# Substitutions in a minibinder against an aminomethyltransferase folate-binding domain-containing protein

Our target was an aminomethyltransferase folate-binding domain-containing protein.

Target sequence: MSERRLLRVTGPEREDFLQGLITNDVSRAPIYAALLSPQGKYLADFFVVPDGDGYLIDVAADQAEDLKRRLSMYKLRAKVEIADDPRPVTRGTGPAPDGAIPDPRDPALGWRGYGVGESDETDWDALRVAHLVPQAGAELVPNDSYILEMGFERLNGVDFRKGCYVGQEVTARMKHKTQLKKGLRRVTLSGAVPPGTPILSGDGREAGVVHTQSDGRGIAYLRFDRVGEGMTADGAAVAVE

Starting binder: MKTLYERALAGEISSRRTLRKAIRELEREYGDDPDFRELMEAYRAYERREKNLKLLVAFALFVMMSYEEILEARRRQ

Computed backbone of the complex, before any changes:
């Protein structure tokens, strides 16, 4: 379980401020989005949710301080304020409490609450594996991952029609290619292995890495031209579903 | 000497001309580093499309933040 933290962005320039930074259209909040480096690499992912005179940013706790620092840098002299918000973040797949939002990524991921409701006993690793949903601290690696390889188009985490944002040029270039060379796939595993274990092709070349696993299935980051018969991870048989 | 961030916060980067001068100073200082040059290519691509000075200055700061992270990672090796 990763803990979440909330930042709150207020002030009359809050929408324009966020629009220049993030990968999705703030006018459509609640949304899922990322912050990218100028080179188009993933730095953080989060939800942006309208909240009275502001927006909440629901981000992995491990990324919250770095995200706050980066937002503050971009703020400069803009008429916005960025603050911590102490409300707990809750989530579940049962009936949504009043005030919760549906998860913008996929209806199967249920609801998210901000100071409302209680988290339920959902097995989130199983659900992420079932729906091929990456997570910070697992599949999503700061300064290394590309969001299109991580399925952000399918997960409603990127808007290709909005104005300029940081990292847009690389992301748009990848969108216009007809075929990605690497990406996430769900795999079957004959036995559990440590997350981060390399996947070897039948000829011994590195074909990818297995990450989150549940019930004999896992999320793998694969080099597609090396996928084939005889893949293994630490001796366990691996096959793309 | 003030960083690009400190200059921007103080309102000293008030035109595209001033920003270009600041960028040239950074290129003189760091331009032999291939990682800095890669970041400057991203900056120039963005600069060609972005007409809003506030956003362009913010992007330049993101570029310098990214470079500082590269330098920091080198020191930890």
């Amino acid at each position: 379980m990763s803990e979440r933290r909330l930042l709150r962005v207020t002030g009359p320039e809050r929408e324009d401020f966020l629009q220049g930074l993030i990968t999705n259209d703030v006018s459509r909040a609640p949304i899922y989005a990322a912050l990218l480096s100028p080179q188009g690499k993933y730095l953080a992912d989060f939800f942006v949710v309208p909240d009275g005179d502001g927006y909440l940013i629901d981000v992995a706790a491990d990324q919250a301080e770095d995200l706050k620092r980066r937002l503050s840098m971009y703020k400069l002299r803009a008429k916005v304020e960025i603050a911590d918000d102490p409300r707990p973040v809750t989530r579940g797949t049962g009936p949504a409490p009043d005030g919760a939002i549906p998860d913008p990524r996929d209806p199967a991921l249920g609801w998210r609450g901000y100071g409302v409701g209680e988290s339920d006993e959902t097995d989130w690793d199983a659900l992420r594996v079932a729906h091929l949903v990456p997570q910070a601290g697992a599949e999503l690696v700061p300064n290394d991952s590309y969001i299109l390889e991580m399925g952000f188009e399918r997960l409603n985490g990127v808007d290709f029609r909005k104005g300029c944002y940081v990292g847009q040029e690389v992301t748009a270039r990848m969108k216009h290619k007809t075929q990605l060379k690497k990406g996430l796939r769900r795999v079957t595993l004959s036995g559990a292995v440590p997350p981060g274990t390399p996947i070897l092709s039948g000829d011994g070349r590195e074909a990818g890495v297995v990450h989150t696993q549940s019930d004999g299935r896992g999320i793998a980051y694969l080099r597609f031209d090396r996928v084939g018969e005889g893949m293994t991870a630490d001796g366990a048989a691996v096959a793309v579903e | 000497m003030k960083t690009l961030y400190e200059r921007a916060l103080a309102g000293e980067i008030s035109s595209r001309r001033t920003l270009r001068k600041a960028i040239r100073e950074l290129e003189r200082e760091y331009g032999d580093d291939p990682d800095f040059r890669e970041l400057m290519e991203a900056y120039r691509a963005y600069e060609r499309r972005e007409k809003n000075l506030k956003l362009l200055v913010a992007f330049a700061l993101f570029v310098m933040m990214s470079y500082e992270e590269i330098l920091e990672a080198r020191r930890r090796q």

All structures were predicted, and all effects came from computed interface scores rather than experiments.

## Trial 1: R49K/V63Y

We began with R49K/V63Y. Binder R49 had hydrogen-bonded to target Q168, and V63 had touched target P38. The pair was computed to be unfavorable. K49 met target C164 instead, while Y63 reached target P38 and V166. The lost hydrogen bond or the added bulk may have been responsible.

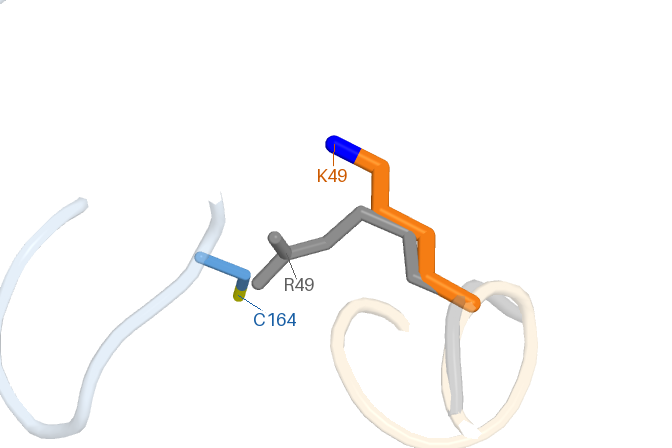
R49K near target C164, old binder overlaid on the new pose, with the old side chain gray, the new one orange and target residues blue. Each close-up shows one of several predicted models, with close polar atoms joined by dashes; the description keeps to bonds found in a majority of the models.

## Trial 2: K21R/Y43F

K21R/Y43F changed binder residues that had no consistent contact with the target. Predicted binding was essentially unchanged. Neither replacement engaged the target either, and the starting sequence remained the working design.

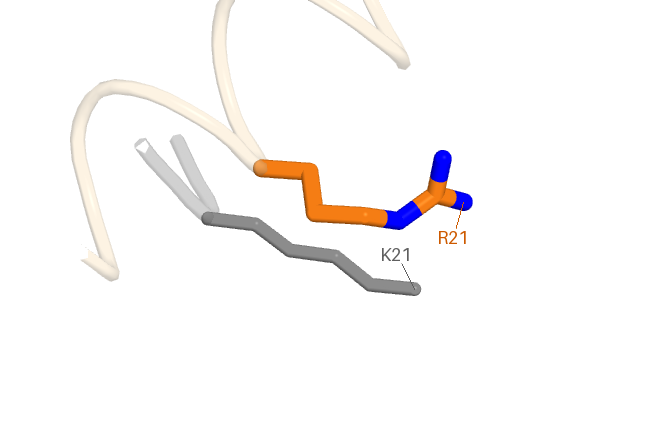
K21R, with no target residue near enough to show.

## Trial 3: A58L

A58L enlarged a helix 4 alanine that had rested against target Y74. It proved inferior by the score. L58 touched target L21 and Y74, but binder K54 lost its salt bridge to target E13. Perhaps the larger side chain nudged the helix out of place.

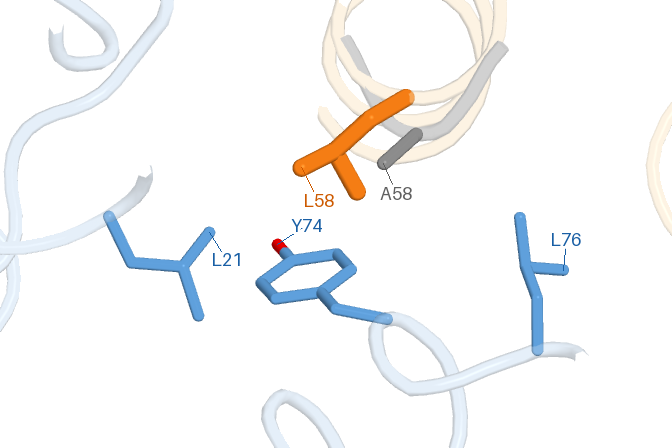
A58L among target L21, Y74 and L76.

## Trial 4: G11M/L39S

Next came G11M/L39S. Binder G11, in a loop, had grazed target R77, and L39 had leaned on target Q39. This variant was expected to be a much weaker binder. It could not be placed reliably on the target, so no contacts explained the result.

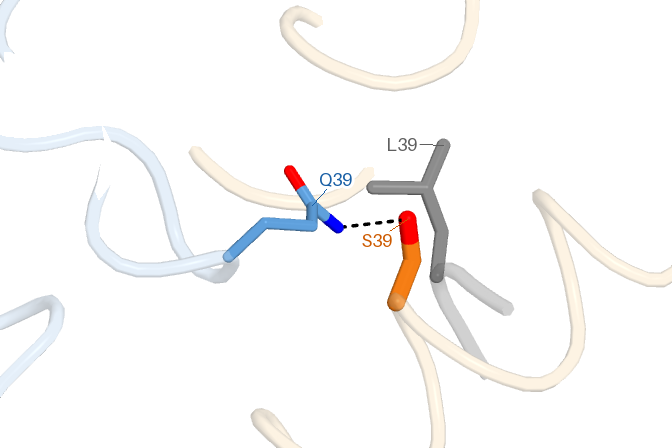
L39S beside target Q39.

## Trial 5: F59R

F59R replaced a binder ring that had lain against target P38 and V166. The substitution was predicted to impair binding. R59 kept target V166 and hydrogen-bonded to the backbone of target Y165, but let go of the proline. Apparently that bond could not repay the lost nonpolar packing.

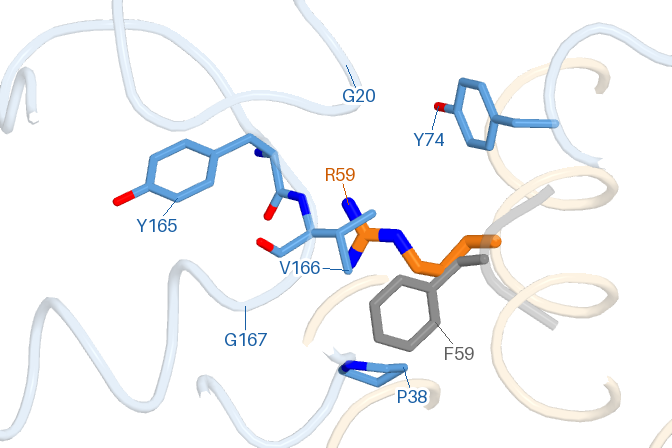
F59R with target P38, Y165 and V166.

## Trial 6: L9M/A10E

In helix 1, L9M/A10E altered L9, which had a backbone hydrogen bond with target R77, and A10, which only brushed that arginine. The computed effect was about neutral. M9 touched target L76 without that bond, while binder R49 gained a salt bridge to target E169. Gains and losses may have cancelled, and the pair was not kept.

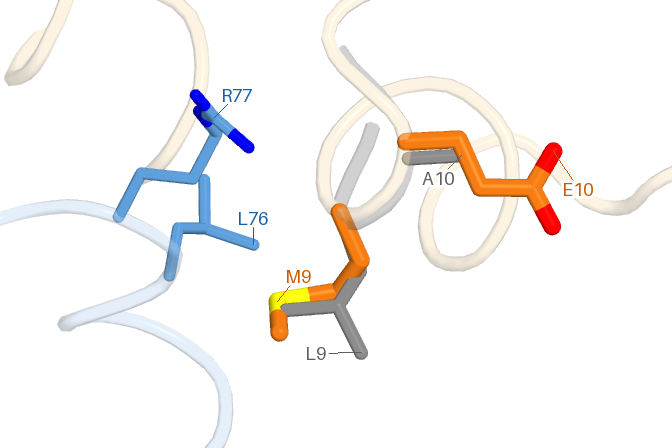
L9M/A10E beside target L76 and R77.

## Trial 7: L39F/L61K

Before L39F/L61K, binder L39 had contacted target Q39, and L61 had contacted target M73 and L76. The combination was computed to be highly unfavorable. No dependable complex emerged. Placing a charge against nonpolar residues was a plausible cost, though the bulkier F39 could also have contributed.

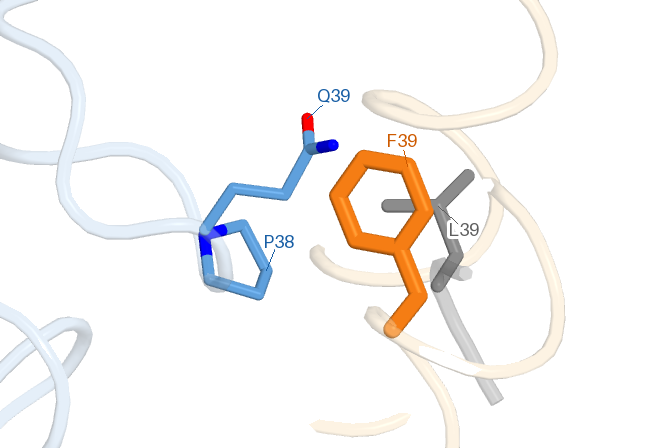
L39F near target P38 and Q39.

## Trial 8: Y46R

Y46R exchanged a helix 3 tyrosine that had sat against target C164. It was predicted to improve binding greatly and entered the working design. R46 kept that contact and added hydrogen bonds to target Y74 and the target G20 backbone. Arginine's long reach and hydrogen-bond donors probably suited these acceptors.

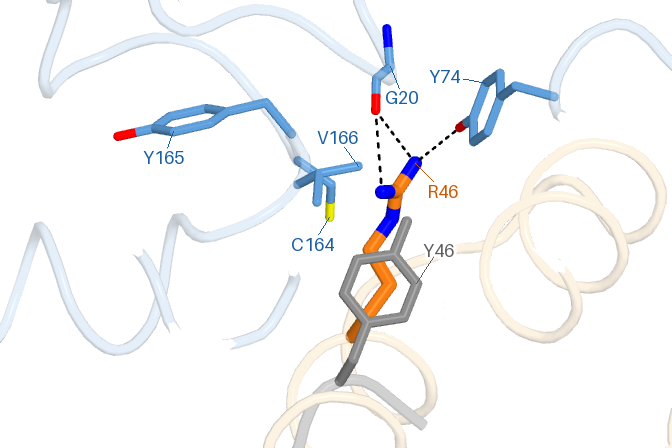
Y46R with target G20, Y74 and C164.

## Trial 9: Y5V/F62L

Y5V/F62L removed aromatic rings from the new working design. Y5 had covered target M73 and L76, and F62 had nestled among target L35, P38, R70 and V166. The expectation was a weaker binder. V5 retained only target M73, while L62 met target P38, Y74 and V166. Either smaller side chain may have left its site underfilled.

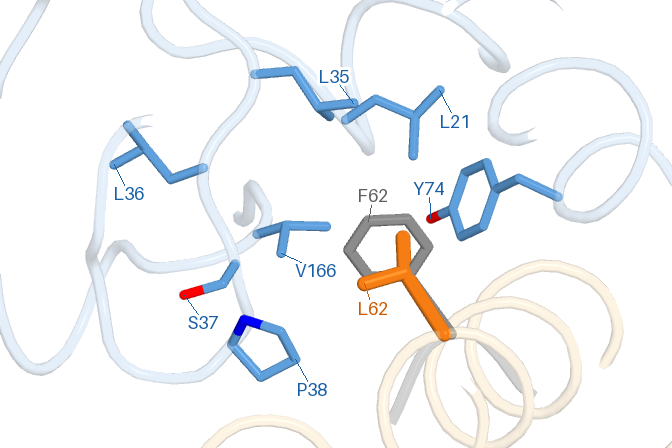
F62L amid target L35, P38, Y74 and V166.

## Trial 10: E38Q/E50L

E38Q/E50L neutralized binder glutamates that had skimmed target Q39 and C164, respectively. By the score, it was far inferior. Neither replacement made substantial contact, but binder R46 traded the target G20 backbone for target E169 and the Y165 backbone. The glutamates may have mattered indirectly, by helping position that arginine.

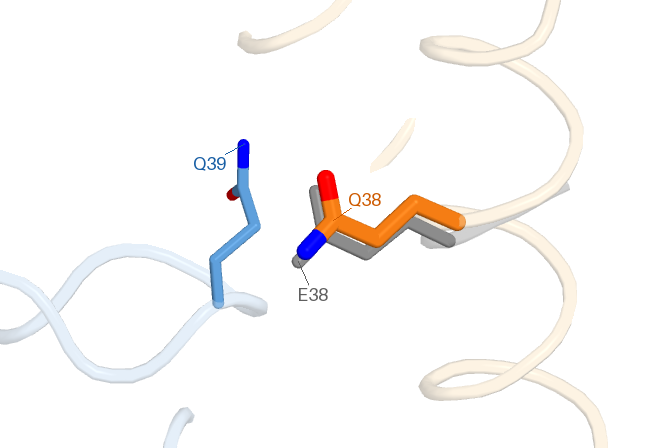
E38Q near target Q39.

## Trial 11: R49N/I70H

Then came R49N/I70H. Binder R49 had touched target C164 and hydrogen-bonded to target Q168, whereas I70 hardly reached target Q39. Binding was predicted to be impaired. N49 only grazed the cysteine, and H70 found no lasting partner. Asparagine was probably too short to stand in for arginine.

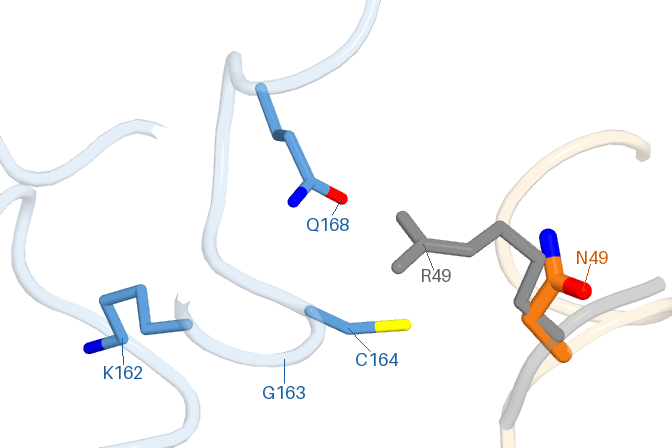
R49N near target C164 and Q168.

## Trial 12: F62Y/E69Q

F62Y/E69Q altered binder F62, seated among target L35, P38, R70 and V166, and E69, salt-bridged to target R69 and R70. The result was computed to be unfavorable. Y62 added a hydrogen bond to the target L36 backbone, while Q69 merely hydrogen-bonded to target R70. Losing charge pairing, or burying a hydroxyl, may have outweighed the gain.

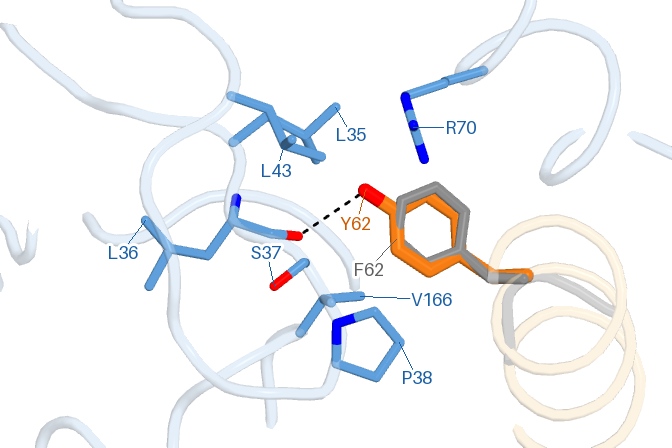
F62Y with target L35, L36, P38 and R70.

## Trial 13: L9I/K54R

L9I/K54R was chemically conservative. Binder L9 had touched target L76 and shared a backbone hydrogen bond with target R77, while K54 had paired with target E13. The variant was inferior by the score. Those contacts all survived, offering no clear explanation, although binder R46 lost its bond to target G20.

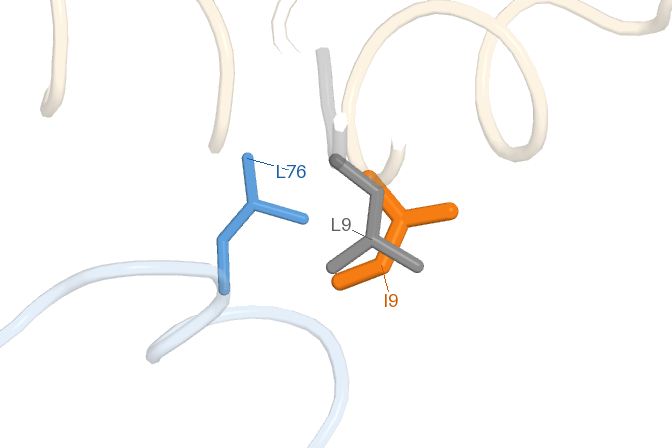
L9I beside target L76.

## Trial 14: Y5I

Y5I alone removed the binder ring spanning target M73 and L76. This was expected to give a weaker binder. I5 made no persistent contact, and binder A8 slipped off target L76. As with valine earlier, a short branched side chain apparently could not cover this patch.

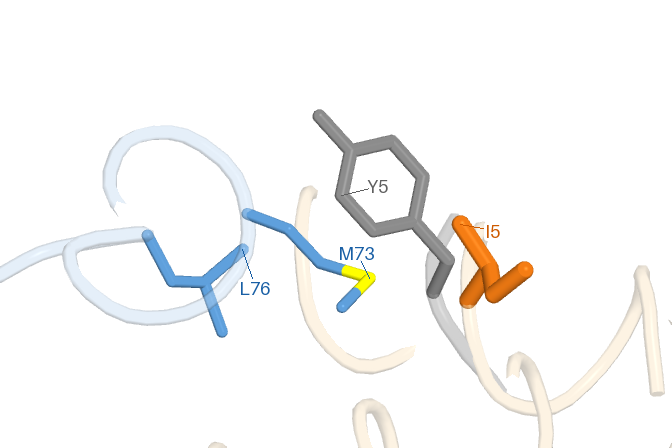
Y5I near target M73 and L76.

## Trial 15: R49S

R49S shortened the binder side chain that had engaged target C164 and Q168. It was predicted to impair binding. S49 scarcely reached the cysteine, and binder R46 lost its bond to target G20. Lysine, asparagine and serine had all missed target Q168, suggesting that arginine's length and guanidinium group both mattered.

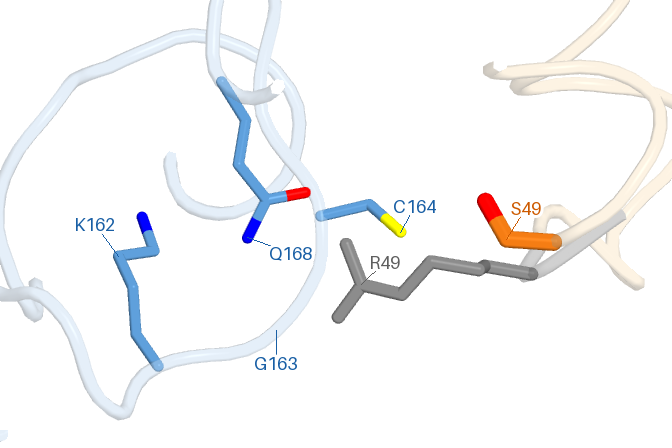
R49S with target C164 and Q168.

## Trial 16: A8K

A8K put a positive charge where binder A8 had tucked against target L76. The computed effect was strongly unfavorable. K8 kept that contact but lay close to target R77, and the hydrogen bonds from binder L9 to target R77 and binder R46 to target G20 disappeared. Charge repulsion was the likely cause.

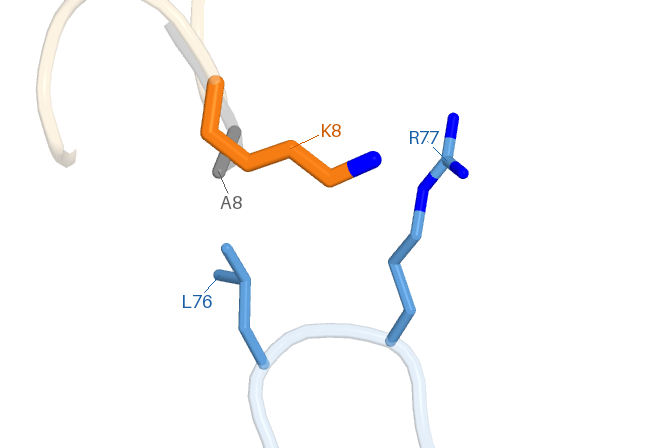
A8K beside target L76 and R77.

## Trial 17: L61V/M65A

L61V/M65A trimmed helix 4, where L61 had touched target L76, and M65 had touched target R70 and M73. The pair was far superior by the score and joined the working design. V61 still met target L76, and A65 still met target M73. Less bulk may have eased the fit, but the contacts gave no clear reason, and neither substitution was tested alone.

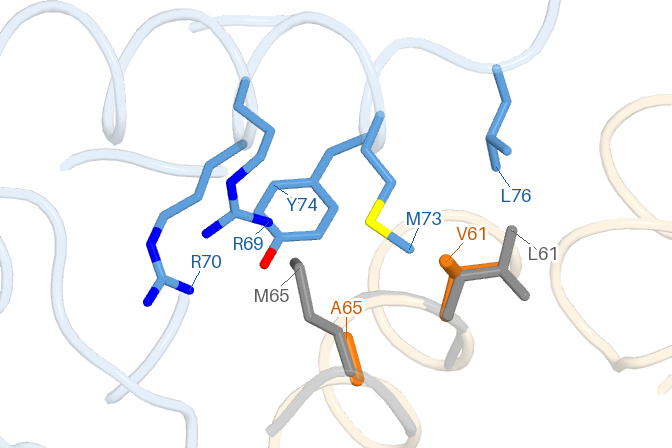
L61V/M65A facing target R70, M73 and L76.

## Trial 18: A58E/I70M

A58E/I70M changed binder A58, in light contact with target Y74 and L76, and I70, at the fringe of target Q39. A much weaker binder was expected. E58 pressed against target L76, M70 stayed peripheral, and binder R46 lost its bond to target G20. As with leucine, crowding at position 58 seemed plausible, here compounded by a charge in nonpolar surroundings.

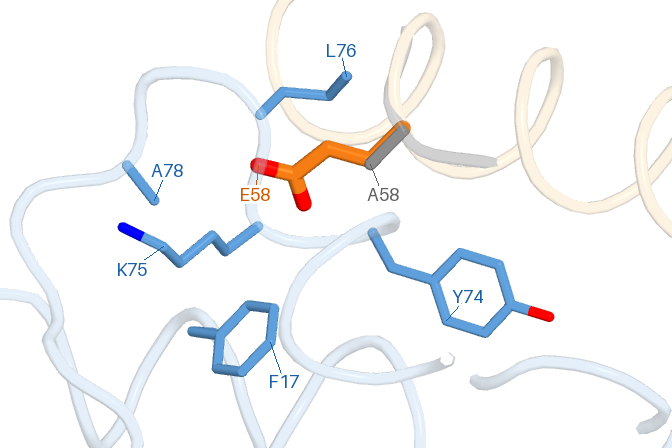
A58E among target F17, Y74 and L76.

## What the predictions favored

The best design of the series carried Y46R/L61V/M65A and was expected to be a far stronger binder than the start, with a confidently modelled interface.

Final binder: MKTLYERALAGEISSRRTLRKAIRELEREYGDDPDFRELMEAYRARERREKNLKLLVAFAVFVMASYEEILEARRRQ

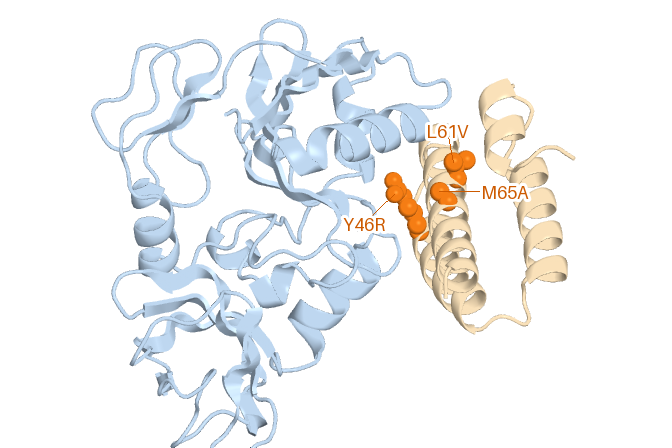
The final complex, with the target pale blue, the binder pale orange and side chains differing from the start as orange spheres.

So what did this target want? The predictions favored a nonpolar center, with binder F59 and F62 against target P38 and V166, and the ring of binder Y5 across target M73 and L76. Nearby they preferred compact, uncharged binder side chains: A8, A58, and V61 together with A65.

Around that center, they favored long polar side chains with suitable partners. Binder R46 reached the target G20 backbone, and binder R49 reached target Q168. Binder K54 and E69 kept salt bridges to target E13 and R70, though neither was varied alone.

The predictions argued against shrinking the aromatic anchors, replacing binder R49, enlarging binder A58, putting charges against nonpolar patches, or bringing a positive charge near target R77.